# Designing a Minibinder for a PepSY-like Domain

The patch of target covered by this binder is mostly exposed β-strand, edged by loops. Small, greasy side chains run through its middle, and charged ones of both signs surround them. A good partner therefore has to be snug in the center and correctly charged around the rim.

The target is a beta-lactamase-inhibitor-like, PepSY-like domain-containing protein from Bacteroidota, and the sequence shown may be just one domain of it. The binder is a 94-residue helical minibinder. Every structure here is a computed model, and the effect of each mutation was inferred from how a structure prediction model scored the interface, not measured. Whether any of these designs really binds is unknown.

Target sequence: MPEQTDTTATITTGLSDGEITLDRLPGGVKEFVVKNYAGYKMVKALSDPLCQGGDAIDLAIAKAGAPNLSLIFKPDGSFVQQEEDVPLSTATNKIMKVLKTKYADYAVGTQIEKLILADKTVQYLADLTRGSVTREVIFTADGNVVCEK

Starting binder: SRALARLIELLREYGPNADSDEMDRLVSELEEEVKDDSNPTVRETAKELREAVDEFFKNRTPEGAKRALYAAEELQAVLAVNAPKNRRLARRQR

Predicted starting complex, target first:
């Protein structure tokens, strides 16, 4: 036990940094998944702050024959958004134009995250790299940047 | 995992006619691969796969093959989301 990180007397071996055991999810999260994502298994939860800042929980869920998804919750259990990795070609032409102009020096990769917010608004999150530099940029479908860090 | 991809291929290609000895070998290999996985959902899903495959061996129906295929695809999905995402690991480690 060389670390004693986080000051706990017992650390569950095998958990990655920031991993939250499913039993410790905020109240209502499990019920939300059962109600709204029928047949999905909850697999893993991570602490993953929002682009704009603030703590959040990324709950990875899986179902045979269905897309792998992440569901984002605030610590109080309120639902923020659904996230899905999709082919980059799914992004709108306006987003692609901004990526090829404003962010021309960055590599985008082959995938982008499609976000469906609680109010059903669709946005896209690009992870951009340039050497050791990384950027996270969130676009509206119209190509407007709503957050970057 | 190569074993899981091969198992899914067998069930998709051959359905009720998928070879039992090869399926049993592949499931045993998968069980060994995940026996010490720290994620209980992974271990539980692998157990469900073993159960579905063993039931299929007892009664080789098209429905049994579909259930075994579903269980294999479920484990594949669970393993994919349980793997660390390189993007998020990189962001967190910076």
């Amino acid at each position: 036990m060389p670390e004693q990180t986080d000051t706990t007397a017992t650390i569950t071996t095998g958990l990655s940094d920031g991993e939250i055991t499913l039993d410790r999810l905020p109240g209502g999260v499990k019920e939300f998944v059962v109600k709204n994502y029928a047949g999905y298994k909850m697999v893993k939860a991570l602490s993953d702050p929002l682009c704009q800042g603030g703590d959040a929980i990324d709950l990875a869920i899986a179902k045979a024959g269905a897309p792998n998804l992440s569901l984002i919750f605030k610590p109080d259990g309120s639902f923020v958004q659904q996230e899905e990795d999709v082919p980059l070609s799914t992004a709108t032409n306006k987003i692609m134009k901004v990526l090829k102009t404003k962010y021309a020096d960055y590599a985008v990769g082959t995938q982008i995250e499609k976000l469906i917010l609680a109010d059903k608004t669709v946005q896209y999150l690009a992870d951009l790299t340039r050497g050791s530099v990384t950027r996270e940029v969130i676009f509206t479908a119209d190509g407007n940047v709503v957050c970057e860090k | 995992s190569r074993a899981l991809a091969r198992l899914i291929e067998l069930l998709r290609e051959y359905g009720p006619n998928a070879d039992s000895d090869e399926m049993d070998r592949l499931v045993s290999e998968l069980e060994e691969e995940v026996k010490d996985d720290s994620n209980p959902t992974v271990r539980e899903t692998a157990k469900e796969l073993r159960e579905a495959v063993d039931e299929f061996f007892k009664n080789r129906t098209p429905e049994g093959a579909k259930r075994a295929l579903y269980a294999a695809e479920e484990l594949q999905a669970v393993l994919a989301v349980n793997a660390p995402k390189n993007r998020r690991l990189a962001r967190r480690q910076r």

In the starting model, most of the interface came from the binder's helix 4. There V81 sat on the target's V43, A60, A62 and N68, while K85, R87, R88 and R91 paired with target acids. Helix 3 added T41 and E48, both at the target's K41, and the loop before it added N39. Each variant below changed the best design so far, "the incumbent".

## E48D + A77L

Swapping in E48D + A77L was predicted to leave a much weaker binder of the target, so the incumbent stayed. On helix 3, D48 kept the salt bridge that E48 had made with the target's K41. On helix 4, A77 had only grazed the target, whereas L77 packed on A64 as neighboring contacts from E73 and V81 were lost. Perhaps the larger leucine crowded a tight spot.

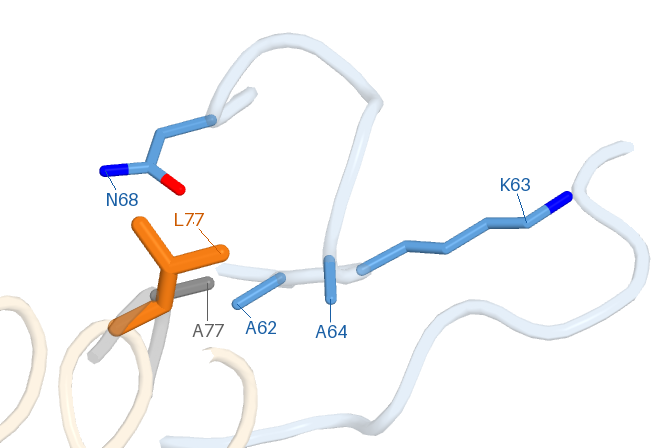
Close-up of A77L, with the old side chain in gray, the new one in orange and the target's A62, K63, A64 and N68 in blue. Each close-up shows one of several predicted models, with close polar atoms joined by dashes; the text follows the consensus of the predictions, so the two can differ.

## T41N + E74R

Once T41N + E74R was introduced, the binder was predicted to become far weaker, and the incumbent was kept. N41, on helix 3, still packed on the target's K41, and its hydrogen bond moved from the backbone of M42 to that of V43. On helix 4, E74 had packed on K41 and bonded to the backbone of A64. R74 instead set a positive charge near K41, and the likely cost was repulsion.

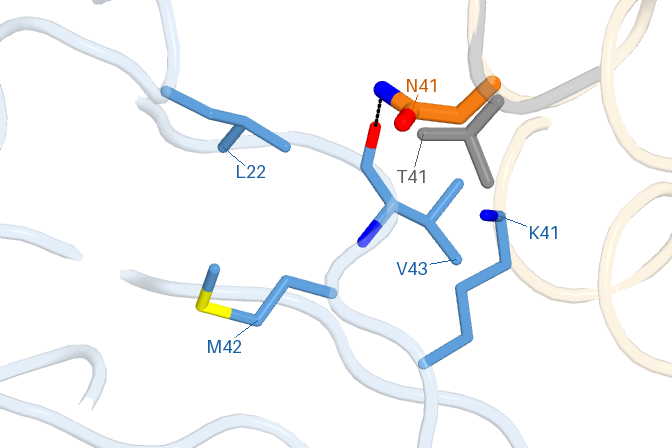
Close-up of T41N beside the target's L22, K41, M42 and V43.

## Y70K + R88A

Should the binder carry Y70K + R88A, its affinity for the target was predicted to fall, so the incumbent stood. Both positions are on helix 4. Y70 had packed on the target's A64, which K70 only grazed. R88 had formed a salt bridge with D58 and a hydrogen bond with S70, and A88 made no lasting contact. Losing a positive charge opposite D58 probably hurt, though the pair can't be separated.

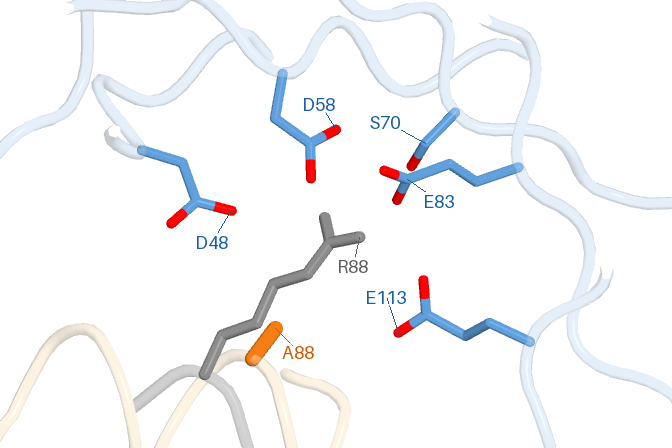
Close-up of R88A, with the target's D48, D58, S70, E83 and E113 drawn.

## E48R + A77N

In the event of E48R + A77N, affinity for the target was expected to decrease, and the incumbent remained. R48 replaced a salt bridge to the target's K41 with a like charge close by. N77 did gain contacts, packing on N68 and hydrogen-bonding to the backbone of K63 and A66, yet V81 lost its packing on A62. The likeliest problem was repulsion between R48 and K41.

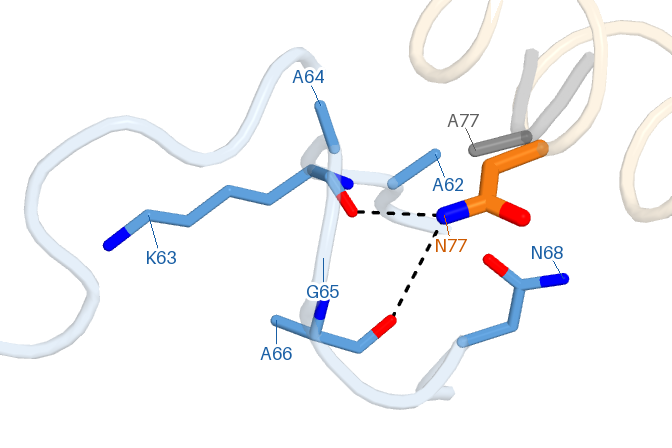
Close-up of A77N among the target's A62, K63, A64, G65, A66 and N68.

## E74L + R92G

Swapping in E74L + R92G was predicted to leave an about equally good binder of the target, and the incumbent was retained. L74 gave up the contacts with K41 and A64 and packed on the target's K63 instead. R92, near the end of helix 4, had hydrogen-bonded to the backbone of D17, and G92 touched nothing steadily. The new greasy contact may have offset the lost polar ones.

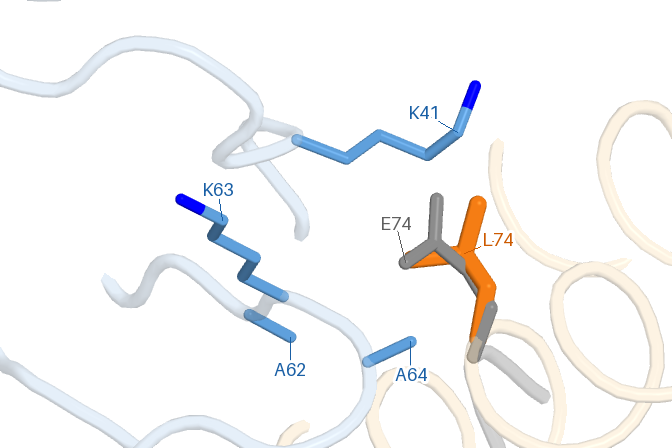
Close-up of E74L, with the target's K41, A62, K63 and A64 drawn.

## N39D + E74H

Once N39D + E74H was introduced, the binder was predicted to become far weaker, so the incumbent held its place. In the incumbent, N39 hydrogen-bonded to the backbone of the target's V43, and E74 reached K41 and A64. For this variant the model settled on no reliable placement of the binder, so there are no trustworthy new contacts to explain the drop.

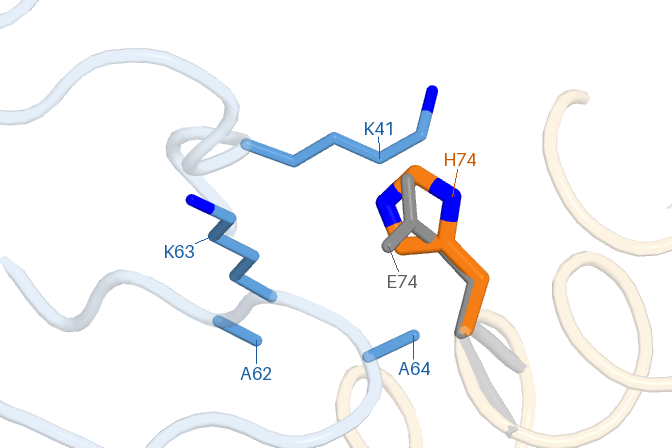
Close-up of E74H, with the variant laid onto the earlier design's pose and the target's K41, A62, K63 and A64 drawn.

## V81F + R94H

Should the binder carry V81F + R94H, its affinity for the target was predicted to fall, and the incumbent was kept. F81 covered everything V81 had, added the target's I61, and made a backbone hydrogen bond to K44. At the chain's end, R94 had packed on and hydrogen-bonded to T134, while H94 only skimmed S132. The contacts don't clearly explain the result, since the central packing looked fuller, not poorer.

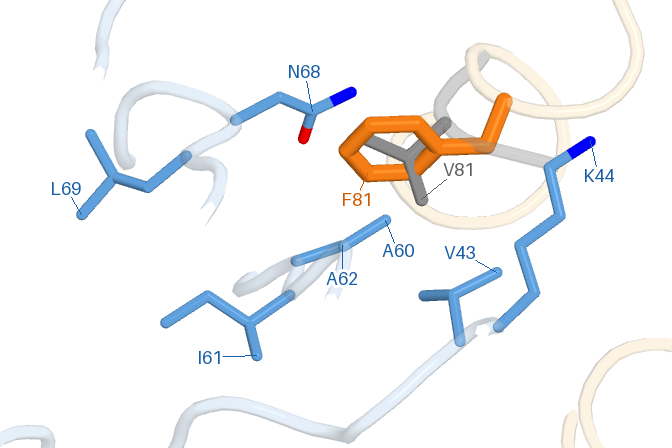
Close-up of V81F among the target's V43, K44, A60, I61, A62, N68 and L69.

## N39W + P84Y

In the event of N39W + P84Y, affinity for the target was expected to decrease, so the incumbent stayed. W39 lost the hydrogen bond to V43's backbone and packed on the target's L15, E19 and K44. On helix 4, P84 had hardly met the target, and Y84 lay against D85. The binder also shifted, bringing K85 to D58 and S70. One plausible weakness is that a neutral tyrosine can't answer the charge on D85.

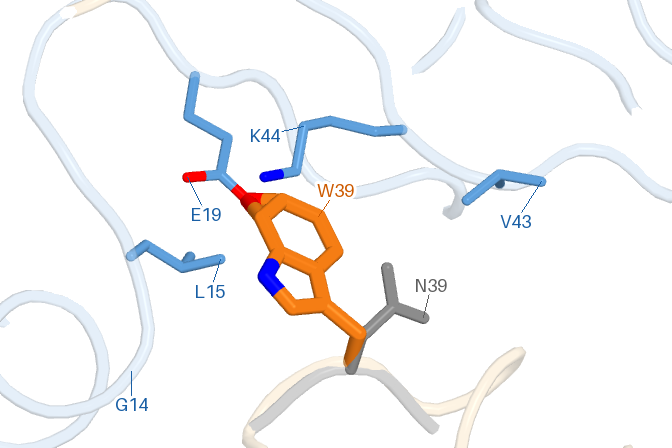
Close-up of N39W, with the target's G14, L15, E19, V43 and K44 drawn.

## E48R + R92N

Swapping in E48R + R92N was predicted to leave a weaker binder of the target, and the incumbent remained. R48 again faced the target's K41 with a matching positive charge. N92 lost R92's hydrogen bond to the backbone of D17. The binder shifted, and T41 and E74 dropped their hydrogen bonds to the target's backbone. Repulsion at K41 is the simplest explanation.

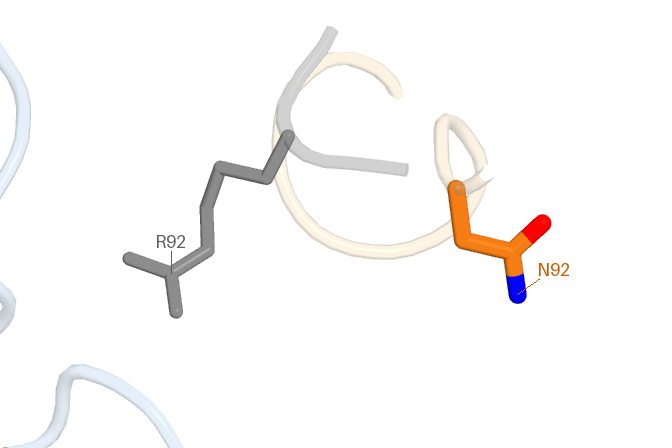
Close-up of R92N, with the old binder laid onto the new pose and no target residue near enough to draw.

## E48D + R91N

Once E48D + R91N was introduced, the binder was predicted to become weaker, so the incumbent was retained. D48 held on to the salt bridge with the target's K41. On helix 4, R91 had paired with E136, which the uncharged N91 only brushed. That lost pairing may have contributed, but E74L + R92G had also lost it with no predicted penalty, so it is not a full explanation.

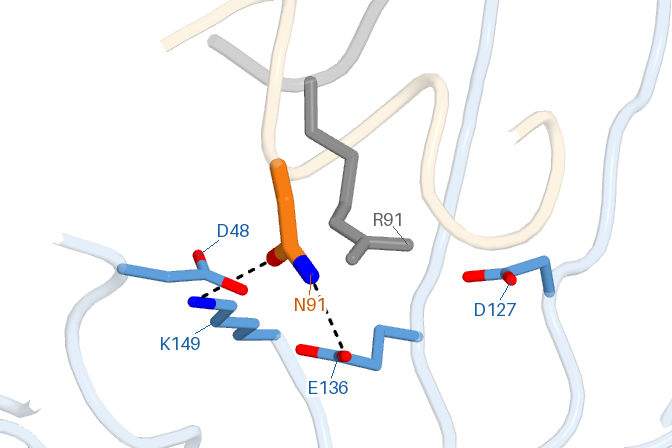
Close-up of R91N beside the target's D48, D127, E136 and K149.

## E74N + R94M

Should the binder carry E74N + R94M, its affinity for the target was predicted to hold roughly steady, and the incumbent stood. N74 kept the hydrogen bond to the backbone of the target's A64 and packed there too. M94 lost R94's contacts with T134. The binder shifted, and V78 came to pack on K41. Asparagine, still polar, probably did enough of the glutamate's work.

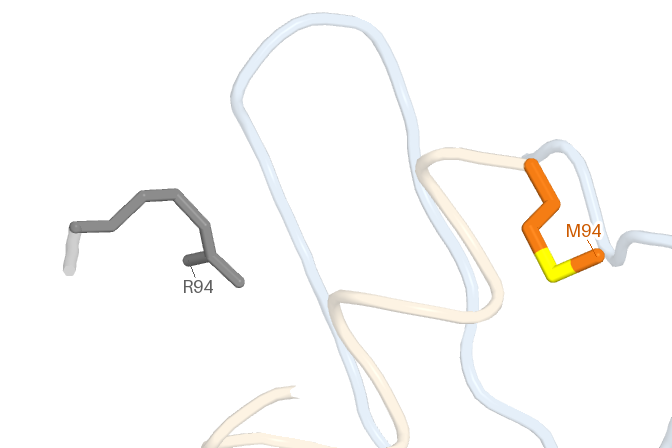
Close-up of R94M, with the old binder laid onto the new pose and no target residue near enough to draw.

## V81M + P84K

In the event of V81M + P84K, affinity for the target was expected to increase by a large margin, and this variant became the new incumbent. M81 kept packing on the target's V43, A60 and N68, and exchanged A62 for L69. K84 formed a salt bridge with D85, where P84 had offered little. The binder shifted: E74 now paired with K41, while R91 let go of E136. The opposite charge at D85 is a likely contributor, though the two mutations were never separated.

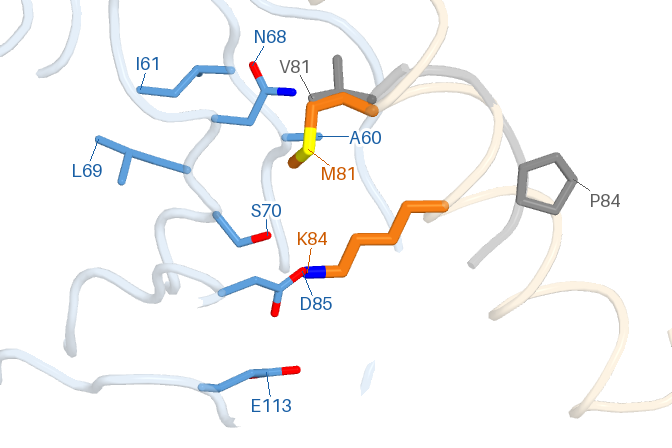
Close-up of V81M and P84K, with the target's A60, I61, N68, L69, S70, D85 and E113 drawn.

## R92Q + R94H

Swapping in R92Q + R94H was predicted to leave a far weaker binder of the target, so the incumbent stayed. In its shifted pose, R92 hydrogen-bonded to the backbone of the target's S47, and R94 touched nothing steadily. Neither Q92 nor H94 made a lasting contact, and the model placed the whole binder differently. Losing one hydrogen bond hardly accounts for so large a change.

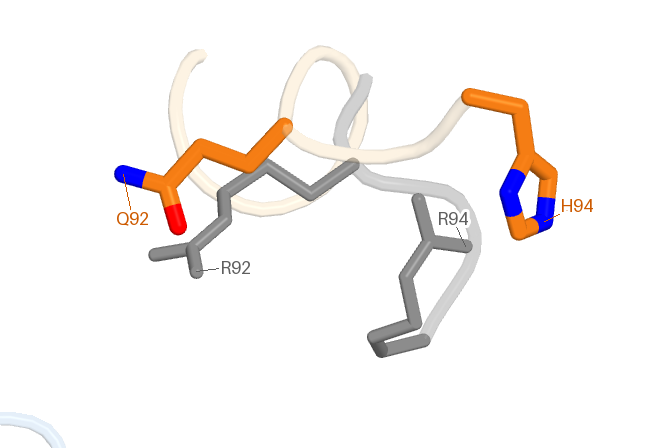
Close-up of R92Q and R94H, with the old binder laid onto the new pose and no target residue near enough to draw.

## K85D + R94H

Once K85D + R94H was introduced, the binder was predicted to become weaker, and the incumbent was kept. K85, on helix 4, had packed on the target's K44, L46 and A60, paired with D58 and hydrogen-bonded to S70. D85 kept only the packing on K44 and L46. R88 turned from E136 to D58. The reversed charge near D58 is the probable cause, as residue 94 had no steady contact before or after.

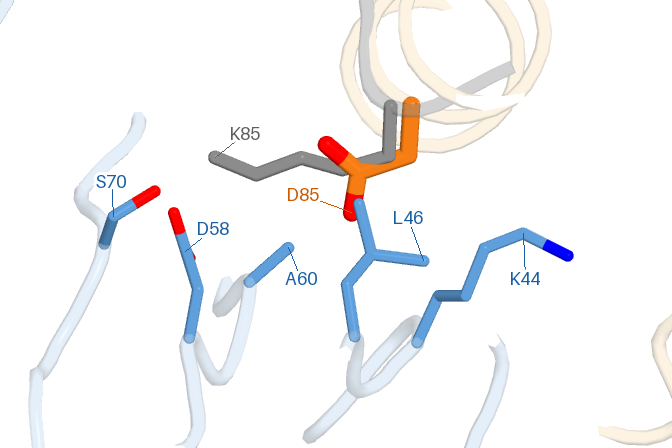
Close-up of K85D, with the target's K44, L46, D58, A60 and S70 drawn.

## T41V + A77G

Should the binder carry T41V + A77G, its affinity for the target was predicted to rise, and this variant became the incumbent. V41 gave up T41's hydrogen bond to the backbone of M42 and packed on the target's K41, which also gained a hydrogen bond from T45. G77 lost a backbone hydrogen bond to N68 and only grazed the surface. The smaller residue may have eased the fit on helix 4, but the mutations came together.

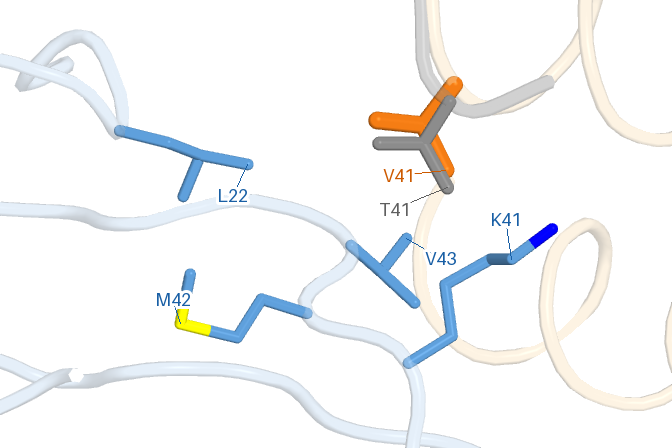
Close-up of T41V, with the target's L22, K41, M42 and V43 drawn.

## The best design

The last incumbent was the best of the series. It carried T41V, A77G, V81M and P84K, and was predicted to bind far more tightly than the starting design.

Final binder: SRALARLIELLREYGPNADSDEMDRLVSELEEEVKDDSNPVVRETAKELREAVDEFFKNRTPEGAKRALYAAEELQGVLAMNAKKNRRLARRQR

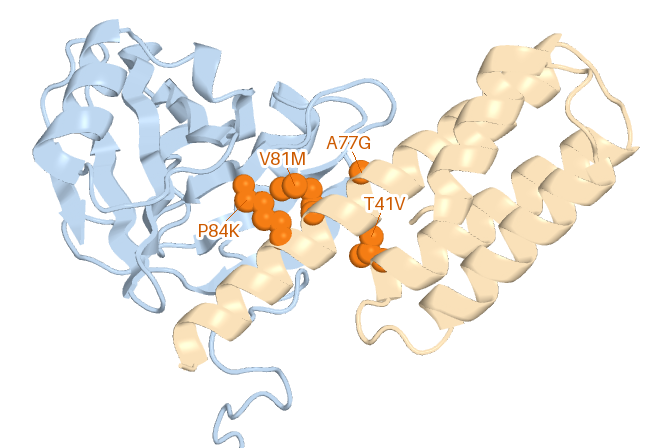
The whole final complex, with the target in pale blue, the binder in pale orange and the side chains that differ from the start as orange spheres.

## What this target wants from a binder

The predictions favored a helix 4 that was slim and greasy in the middle and positively charged further along. At position 81, methionine did well over the target's V43, A60, N68 and L69, while the bulkier phenylalanine did not, though each had a partner mutation. Position 77 seemed to want very little side chain: glycine was in a winning pair, leucine and asparagine in losing ones.

Lysines suited positions 84 and 85, where the final model paired them with D85 and E113, and with D58. Tyrosine at 84 and aspartate at 85 both appeared in weaker variants. R88 also looked worth keeping, as it faced target acids in both incumbents' models.

Around the target's K41, the predictions favored an acid at 48 and warned against arginine there. Glutamate was the safer choice, since both variants with aspartate fared worse despite an intact salt bridge. Position 74 accepted leucine or asparagine but not arginine or histidine, and position 41 accepted threonine or valine. N39, bonded to the backbone of V43, was best left alone.

The tail was less clear. Contacts from R91 and R94 disappeared in the much improved design, so neither seemed essential. Changes at R92 ranged from harmless to very costly, always alongside another mutation, so keeping the arginine is the cautious choice.